Substitutions in a nanobody against the copper chaperone PCu(A)C

The nanobody covers a surface of Campylobacter PCu(A)C made of several strands, rich in methionine and histidine, and the neighboring loops, which carry prolines and lysines. All structures and binding effects described here come from computation, and none has been measured.

Target sequence: MKKILSLCVLSSFILANEITINDPYVRQTPPNSKTTAFFMEIKNNSDKDVKLIKAQSSLSDTTEIHDHIMENGKKMMVQIPQITIKAHSSAILQPGGMHIMVLNLNQNITQDTKANLTLYFDDNSTIKLENINSKSIKK

Starting nanobody: EVQLVESGGGVVQPGGSLRLSCVASRIIVATSTMAWYRQTPGNQRDWLATIDFRGSTTYADSVKGRFTVSRDNAKNTVYLQMNSLRPEDTALYYCRDLWTDYWGQGTLVTVSS

Computed backbone of the complex, before any changes:
Amino acid sequence: MKKILSLCVLSSFILANEITINDPYVRQTPPNSKTTAFFMEIKNNSDKDVKLIKAQSSLSDTTEIHDHIMENGKKMMVQIPQITIKAHSSAILQPGGMHIMVLNLNQNITQDTKANLTLYFDDNSTIKLENINSKSIKK
Amino acid sequence: EVQLVESGGGVVQPGGSLRLSCVASRIIVATSTMAWYRQTPGNQRDWLATIDFRGSTTYADSVKGRFTVSRDNAKNTVYLQMNSLRPEDTALYYCRDLWTDYWGQGTLVTVSS
């Protein structure tokens, strides 16, 4: 009775991405802007907290992770070292909140701009996002 | 909730000057990227000038050399100094915080004889 060996063969996993990135975009900016930002939802489908600790963009060698915090009843934009995405939860990177800031731009971000972004997490995993679209903030 | 209130608009003759103010509440201007836009009826808002969180300024070609954006962090206020005004500068002027997407309500500038 050696059916047990067949179950071991069926243990070949499809690697599931426990971190899902939804609706990524880069903001179109006024001409000659030196900065832009990426926005997205980062969903953690795992049972443990993960932290986004670094990002790299095709648009510049320099990125920072930013948030807006409340200081004496006023929003203040600050650089933060990481974004924690709690188990079975999402982090929303959006205007007025957390974002990935790209600094030292030497190109305009227009409606035709496509960007690549690599996200690095504290568990040594990475997520590569290719051909990210730009969005205008016109409402 | 963040609030931006523009003021200083009015009627001025061609060649005149105006200084617009944008007073911010519930956001710190010193760490913000603030921009000025203008809008004529039936058109989209046009970007004019930006002062970024590091203090660097950029301008649209149509206003470069005539308009100056600045800020006073102690007053939590952004300014647009407009010189050598022309009839085509007649518009509703808005300030905006680029990274939070808040807009002001606008202040009207009319340049006419």

Numbering runs sequentially along each chain, without an antibody scheme. At the start, CDR1 forms backbone hydrogen bonds with the target's Lys75 and Met77, while CDR2 rests against its Met77, Met101 and Leu103. CDR3 reaches target Arg27, Gly96 and Ile137, and the nanobody's framework residue Trp47 lies on target Pro30 and Pro31. Each candidate is made from the best design so far, called the working design, and compared with it.

The first candidate is T100Q, in CDR3, where threonine touches target His68 and Gly96. The mutant's predicted binding is greatly diminished. No reliable pose emerges, so contacts cannot explain the loss, and the starting design stays in place.

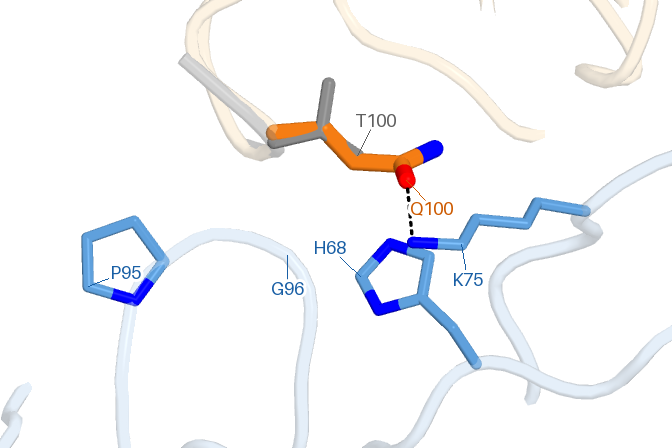
T100Q near target His68, Lys75, Pro95 and Gly96, with the old side chain in gray, the new one in orange and target residues in blue. Here and below, any dashes link polar atoms that lie close in one sampled model; only those that persist from model to model count as bonds in the text.

S56Y changes a CDR2 serine that has no lasting contact with the target. For this variant, predicted affinity rises. The tyrosine lies against target Lys34, and the nanobody's Thr58 now meets target Asn32. A broad ring probably offers the lysine's long hydrocarbon stem a surface that serine cannot. S56Y joins the working design.

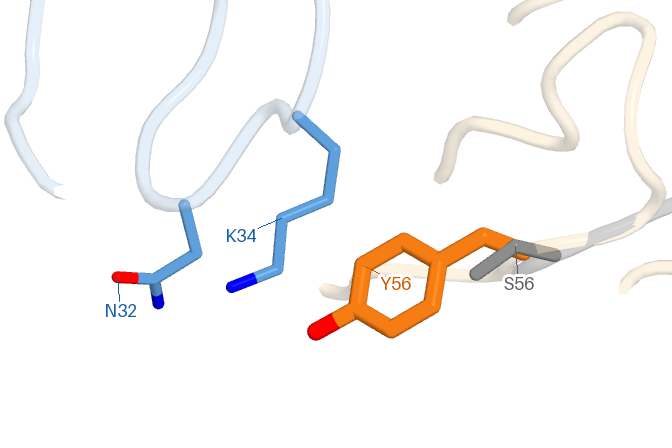
S56Y beside target Asn32 and Lys34.

T31W/T100K alters two loops. In CDR1, Thr31 touches target Met76 and Met77 and hydrogen bonds to the Met77 backbone, while CDR3's Thr100 touches target His68 and Gly96. The pair is predicted to be highly unfavorable for binding and is discarded. The complex has no dependable pose. Tryptophan may crowd the methionines, or lysine may fit poorly, but the two effects cannot be separated.

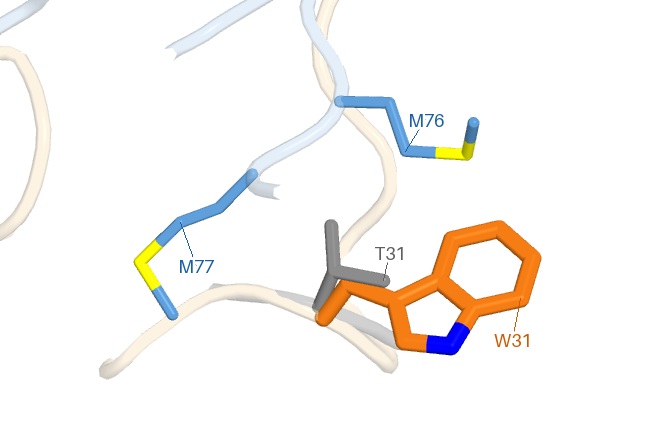
T31W, laid onto the earlier design's pose, with target Met76 and Met77.

I28T replaces a CDR1 isoleucine that contacts target Lys74 and Met76 and pairs its backbone with that of Lys75. Scoring I28T predicts better binding. Threonine keeps the pairing and the Met76 contact and adds a hydrogen bond to the target's Lys75 backbone. This may outweigh the lost contacts with target Lys74 and between nanobody Trp99 and target Met77. The substitution is carried forward.

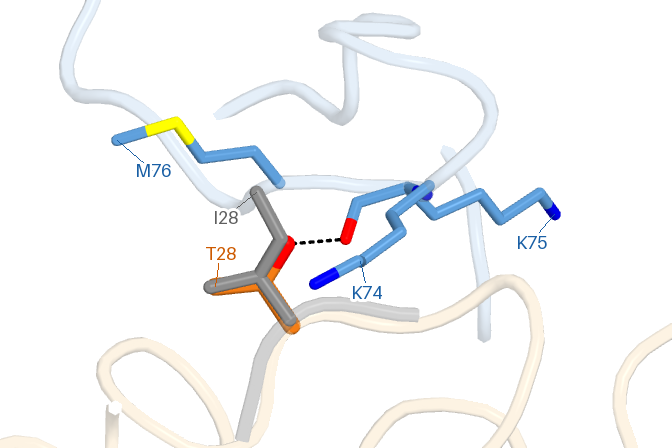
I28T alongside target Lys74, Lys75 and Met76.

Next is F53L/R96D. CDR2's Phe53 sits against target Thr35, Met77, Met101 and Leu103, and CDR3's Arg96 touches target Ile137 and hydrogen bonds to the Lys138 backbone. Modelled binding of the mutant is diminished, so it is set aside. Aspartate forms a salt bridge with target Lys138, but leucine only grazes the old patch, and nanobody Asp101 loses its salt bridge to target Arg27. Either substitution could be responsible.

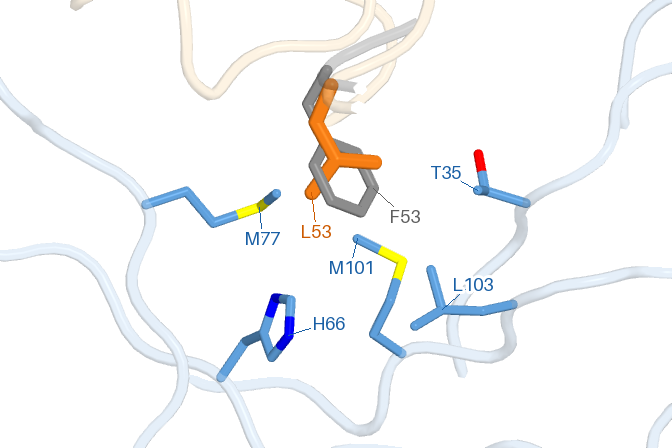
F53L among target Thr35, His66, Met77, Met101 and Leu103.

R54L removes a CDR2 arginine that hydrogen bonds to target Asn104. Predicted affinity for this variant stays about level with the working design. Leucine merely brushes target Leu103, which suggests that the lost bond contributes little. The arginine remains.

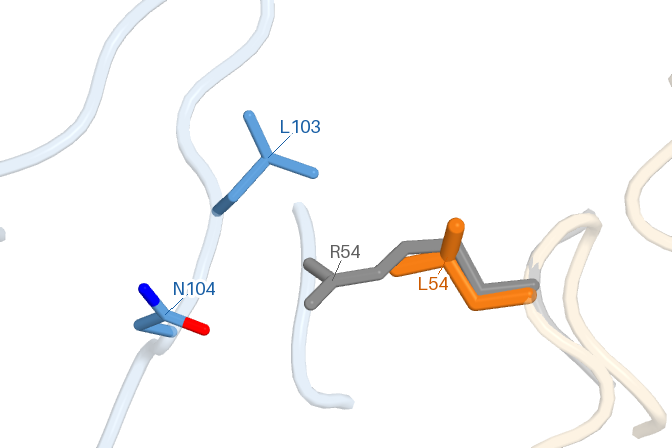
R54L near target Leu103 and Asn104.

W99I changes a CDR3 tryptophan that spreads over target Arg27, Thr35, Thr36, Ala37, Phe39 and Met101 and forms a backbone hydrogen bond with Gly96. It is predicted to be roughly neutral for binding and is not adopted. Isoleucine keeps the backbone bond and touches target Met77, while the salt bridge from nanobody Asp101 to target Arg27 disappears. The contacts do not explain why losing so much packing costs so little.

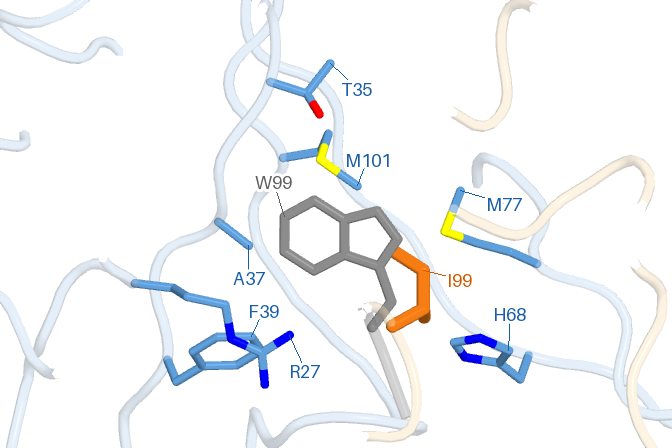
W99I with target Arg27, Thr35, Ala37, Phe39, His68, Met77 and Met101.

Y56K exchanges the CDR2 tyrosine that rests on target Lys34. Scoring it predicts much poorer binding. The new lysine hardly reaches Lys34, and a regained contact between nanobody Trp99 and target Met77 does not compensate. Losing the ring is the likely cost, perhaps compounded by bringing like charges together. Tyrosine stays.

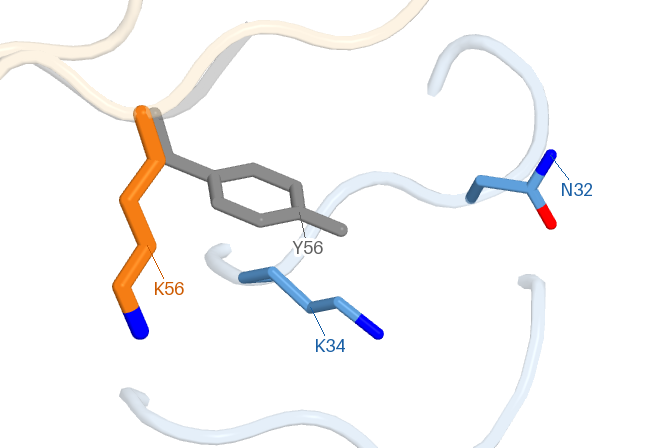
Y56K beside target Asn32 and Lys34.

F53V acts alone on the CDR2 phenylalanine that covers target Thr35, Met77, Met101 and Leu103. The mutant shows diminished binding in the model and is dropped. Valine retains only a faint contact with target Met77. As with leucine in F53L/R96D, a smaller side chain seems unable to span this largely hydrophobic patch.

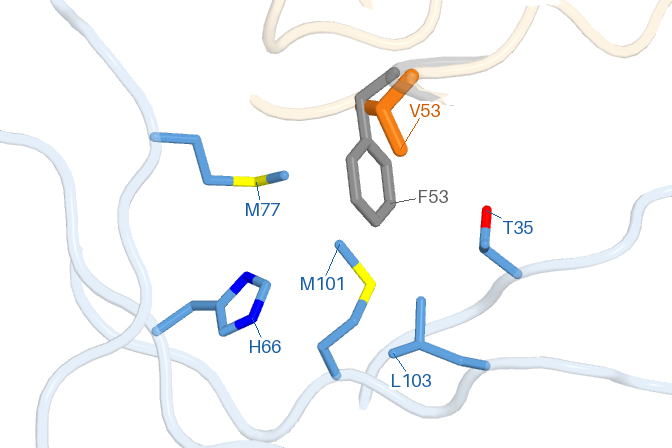
F53V among target Thr35, His66, Met77, Met101 and Leu103.

D52Y replaces a CDR2 aspartate in marginal contact with target Lys34 and Thr35. For this variant, predicted affinity falls steeply, and no trustworthy pose is found. There may be no room for a ring, or the aspartate may help shape the loop, but its sparse target contacts do not settle the matter. Aspartate is kept.

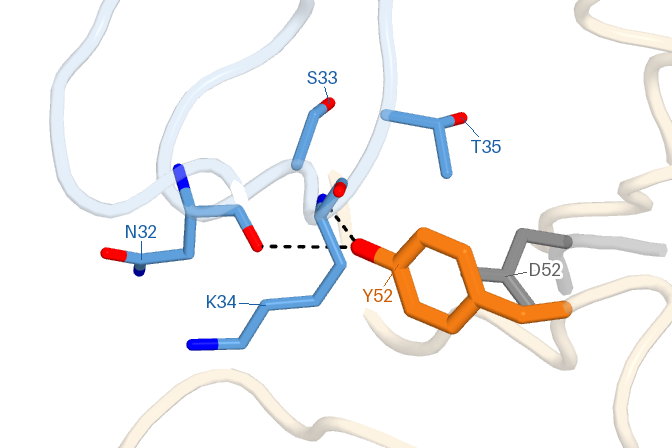
D52Y near target Asn32, Ser33, Lys34 and Thr35.

L98F/T100Q changes two CDR3 residues. Leu98 touches target Pro30 and hydrogen bonds through its backbone to Arg27, while Thr100 touches target Gly96. The pair is predicted to be favorable for binding and enters the working design. Phenylalanine keeps leucine's contacts and adds packing against target Arg27 and Ile137, and glutamine hydrogen bonds to target Lys75. Nanobody Trp99 shifts its backbone bond from target Gly96 to Arg27, and nanobody Asp101 loses its salt bridge.

T100Q alone fared badly in the starting design, so its effect may depend on its surroundings. That background also lacked S56Y and I28T, and L98F is never tried alone, so neither substitution can take sole credit.

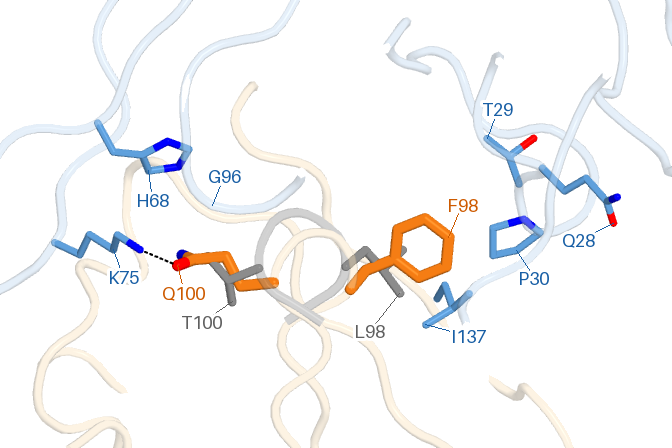
L98F/T100Q with target Gln28, Thr29, Pro30, His68, Lys75, Gly96 and Ile137.

Y56I returns to the CDR2 tyrosine lying against target Lys34. Scoring Y56I points to far poorer predicted binding, and it is rejected. Isoleucine makes only glancing contact with the lysine. Since it is uncharged, repulsion cannot account for both this result and Y56K, and the missing ring is the simpler explanation.

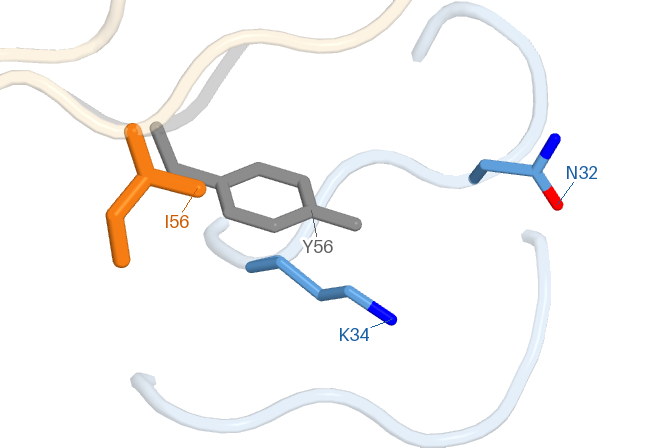
Y56I beside target Asn32 and Lys34.

T28S trims the CDR1 threonine that hydrogen bonds to the target's Lys75 backbone and touches Met76. The mutant's predicted binding is essentially preserved. Serine keeps the backbone pairing and the Met76 contact but lacks the additional hydrogen bond, and nanobody Asp101 regains its salt bridge to target Arg27. Small, polar character may therefore matter more than that one bond. Threonine is retained.

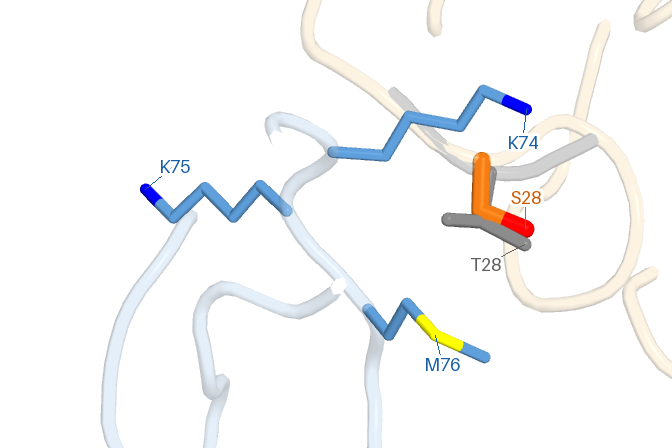
T28S alongside target Lys74, Lys75 and Met76.

R96W replaces the CDR3 arginine, which now touches target Ile137 and lies near the like charge of target Arg27. Predicted affinity for this variant falls, and it is not kept. Tryptophan still meets Ile137, but neighboring contacts shift: nanobody Phe98 leaves target Pro30, and Trp99 moves its backbone bond from target Arg27 to Gly96. The bulky ring may unsettle the loop enough to outweigh any relief from repulsion.

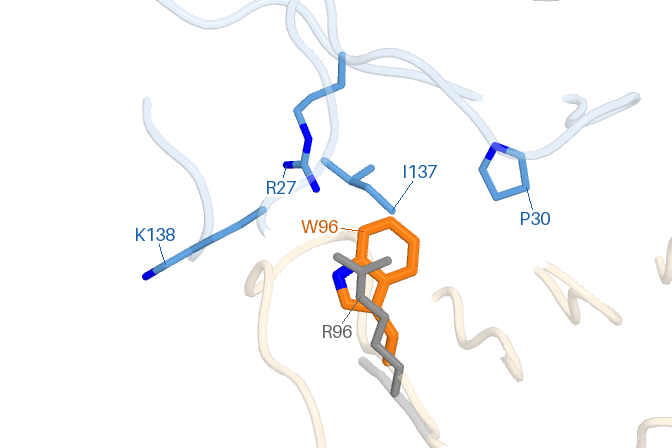
R96W with target Arg27, Pro30, Ile137 and Lys138.

R96Y changes the same arginine, next to target Arg27 and Ile137. It is predicted to be favorable for binding and is carried forward. Tyrosine keeps the Ile137 contact and hydrogen bonds to Arg27. In the nanobody framework, Tyr37 gains contact with target Ile137 and Lys139, and Arg45 with Lys139, although a few CDR3 contacts lapse. Unlike tryptophan, tyrosine turns the like-charge pairing into a hydrogen bond, which plausibly explains the difference.

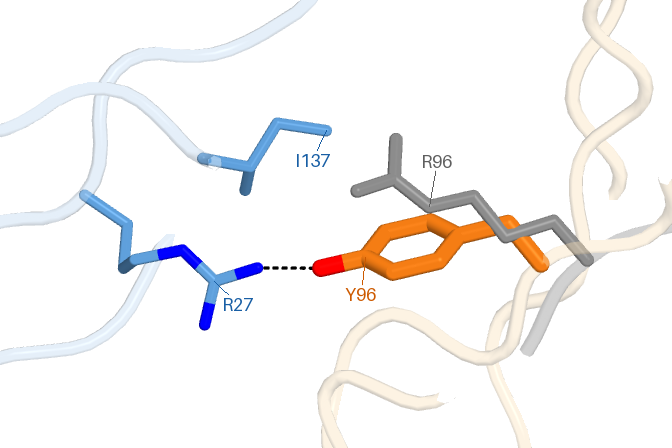
R96Y near target Arg27 and Ile137.

Y56V again replaces the CDR2 tyrosine on target Lys34. Scoring predicts poorer binding, so tyrosine remains. Valine has no stable target contact, and the nanobody's Tyr37 and Arg54 lose their links to target Lys139 and Asn104, respectively. This fits a preference for the ring, though the contacts do not show why the penalty is milder than with isoleucine.

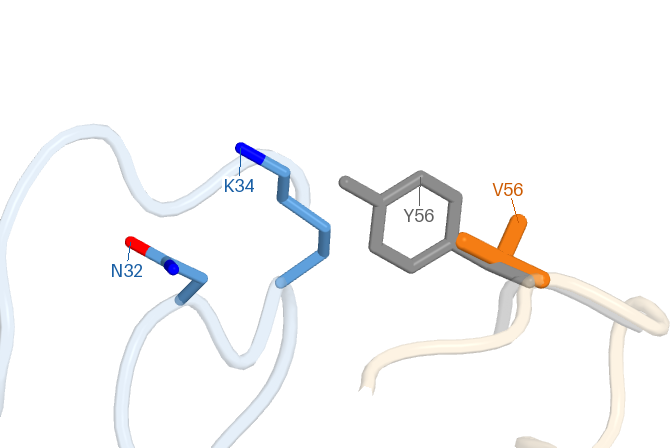
Y56V beside target Asn32 and Lys34.

W99I is now tried in the altered CDR3, where tryptophan touches target Thr36, Ala37, Met77 and Met101 and forms a backbone bond with Gly96. The mutant's modelled binding is about preserved, and the working design is unchanged. Isoleucine holds on to Gly96 and Met101, while nanobody Phe98 trades target Pro30 for Arg27. Similar results in two backgrounds suggest that the large ring is dispensable.

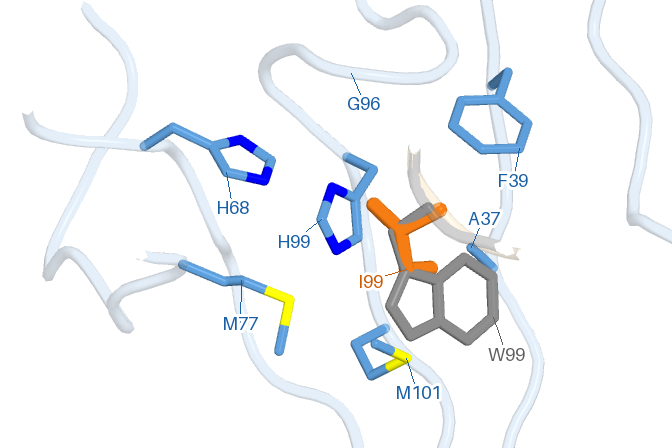
W99I with target Ala37, Phe39, His68, Met77, Gly96, His99 and Met101.

R54F replaces the CDR2 arginine that touches target Leu103 and hydrogen bonds to Asn104. For this variant, predicted affinity stays roughly level. Phenylalanine keeps the Leu103 contact without the hydrogen bond. Together with R54L, this suggests a tolerant position, and arginine stays.

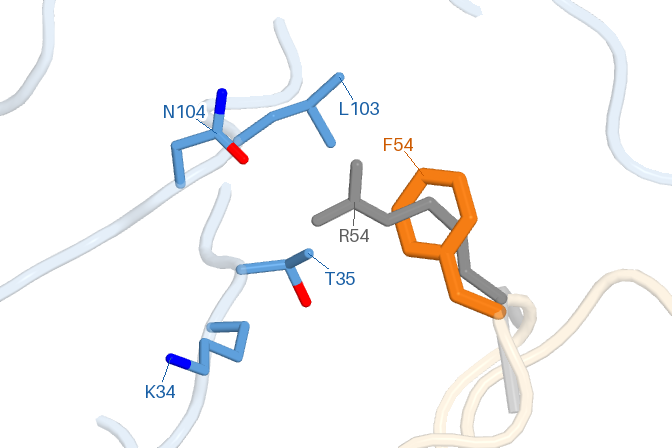
R54F near target Lys34, Thr35, Leu103 and Asn104.

The best design overall carries I28T/S56Y/R96Y/L98F/T100Q. It is predicted to bind far better than the starting nanobody, and its interface is modelled with confidence.

Final nanobody: EVQLVESGGGVVQPGGSLRLSCVASRITVATSTMAWYRQTPGNQRDWLATIDFRGYTTYADSVKGRFTVSRDNAKNTVYLQMNSLRPEDTALYYCYDFWQDYWGQGTLVTVSS

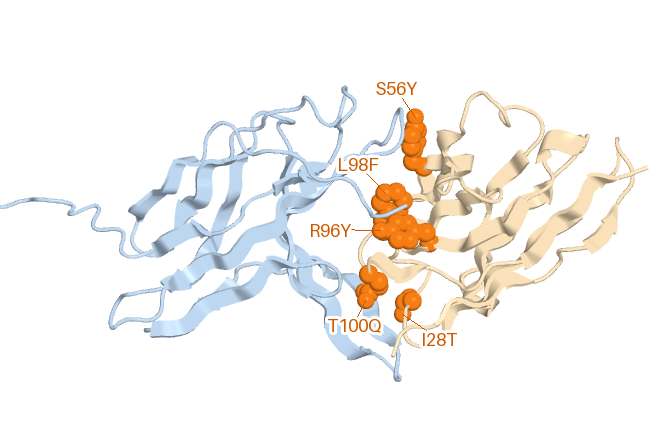
The whole final complex, with the target in pale blue, the nanobody in pale orange and side chains that differ from the start as orange spheres.

Against this target, the predictions favor aromatic side chains at several nanobody positions: Phe53 over the target's Met77, Met101 and Leu103, Tyr56 along its Lys34, and Tyr96 against its Ile137 with a hydrogen bond to Arg27. Phe98 by target Pro30 and Gln100 by target Lys75 are supported as a pair. In CDR1, a small polar residue at position 28 suits the backbone pairing with target Lys75. Nanobody positions 54 and 99 tolerate the hydrophobic replacements tried, despite the many contacts of Trp99.

The predictions disfavor shrinking nanobody Phe53, replacing Tyr56 with lysine or a branched aliphatic residue, and placing tyrosine at 52 or tryptophan at 96. They also argue against the pairs T31W/T100K and F53L/R96D, and against T100Q alone in the starting sequence. What this surface appears to favor is rings sized to each site, with nearby polar groups and backbone met by hydrogen bonds.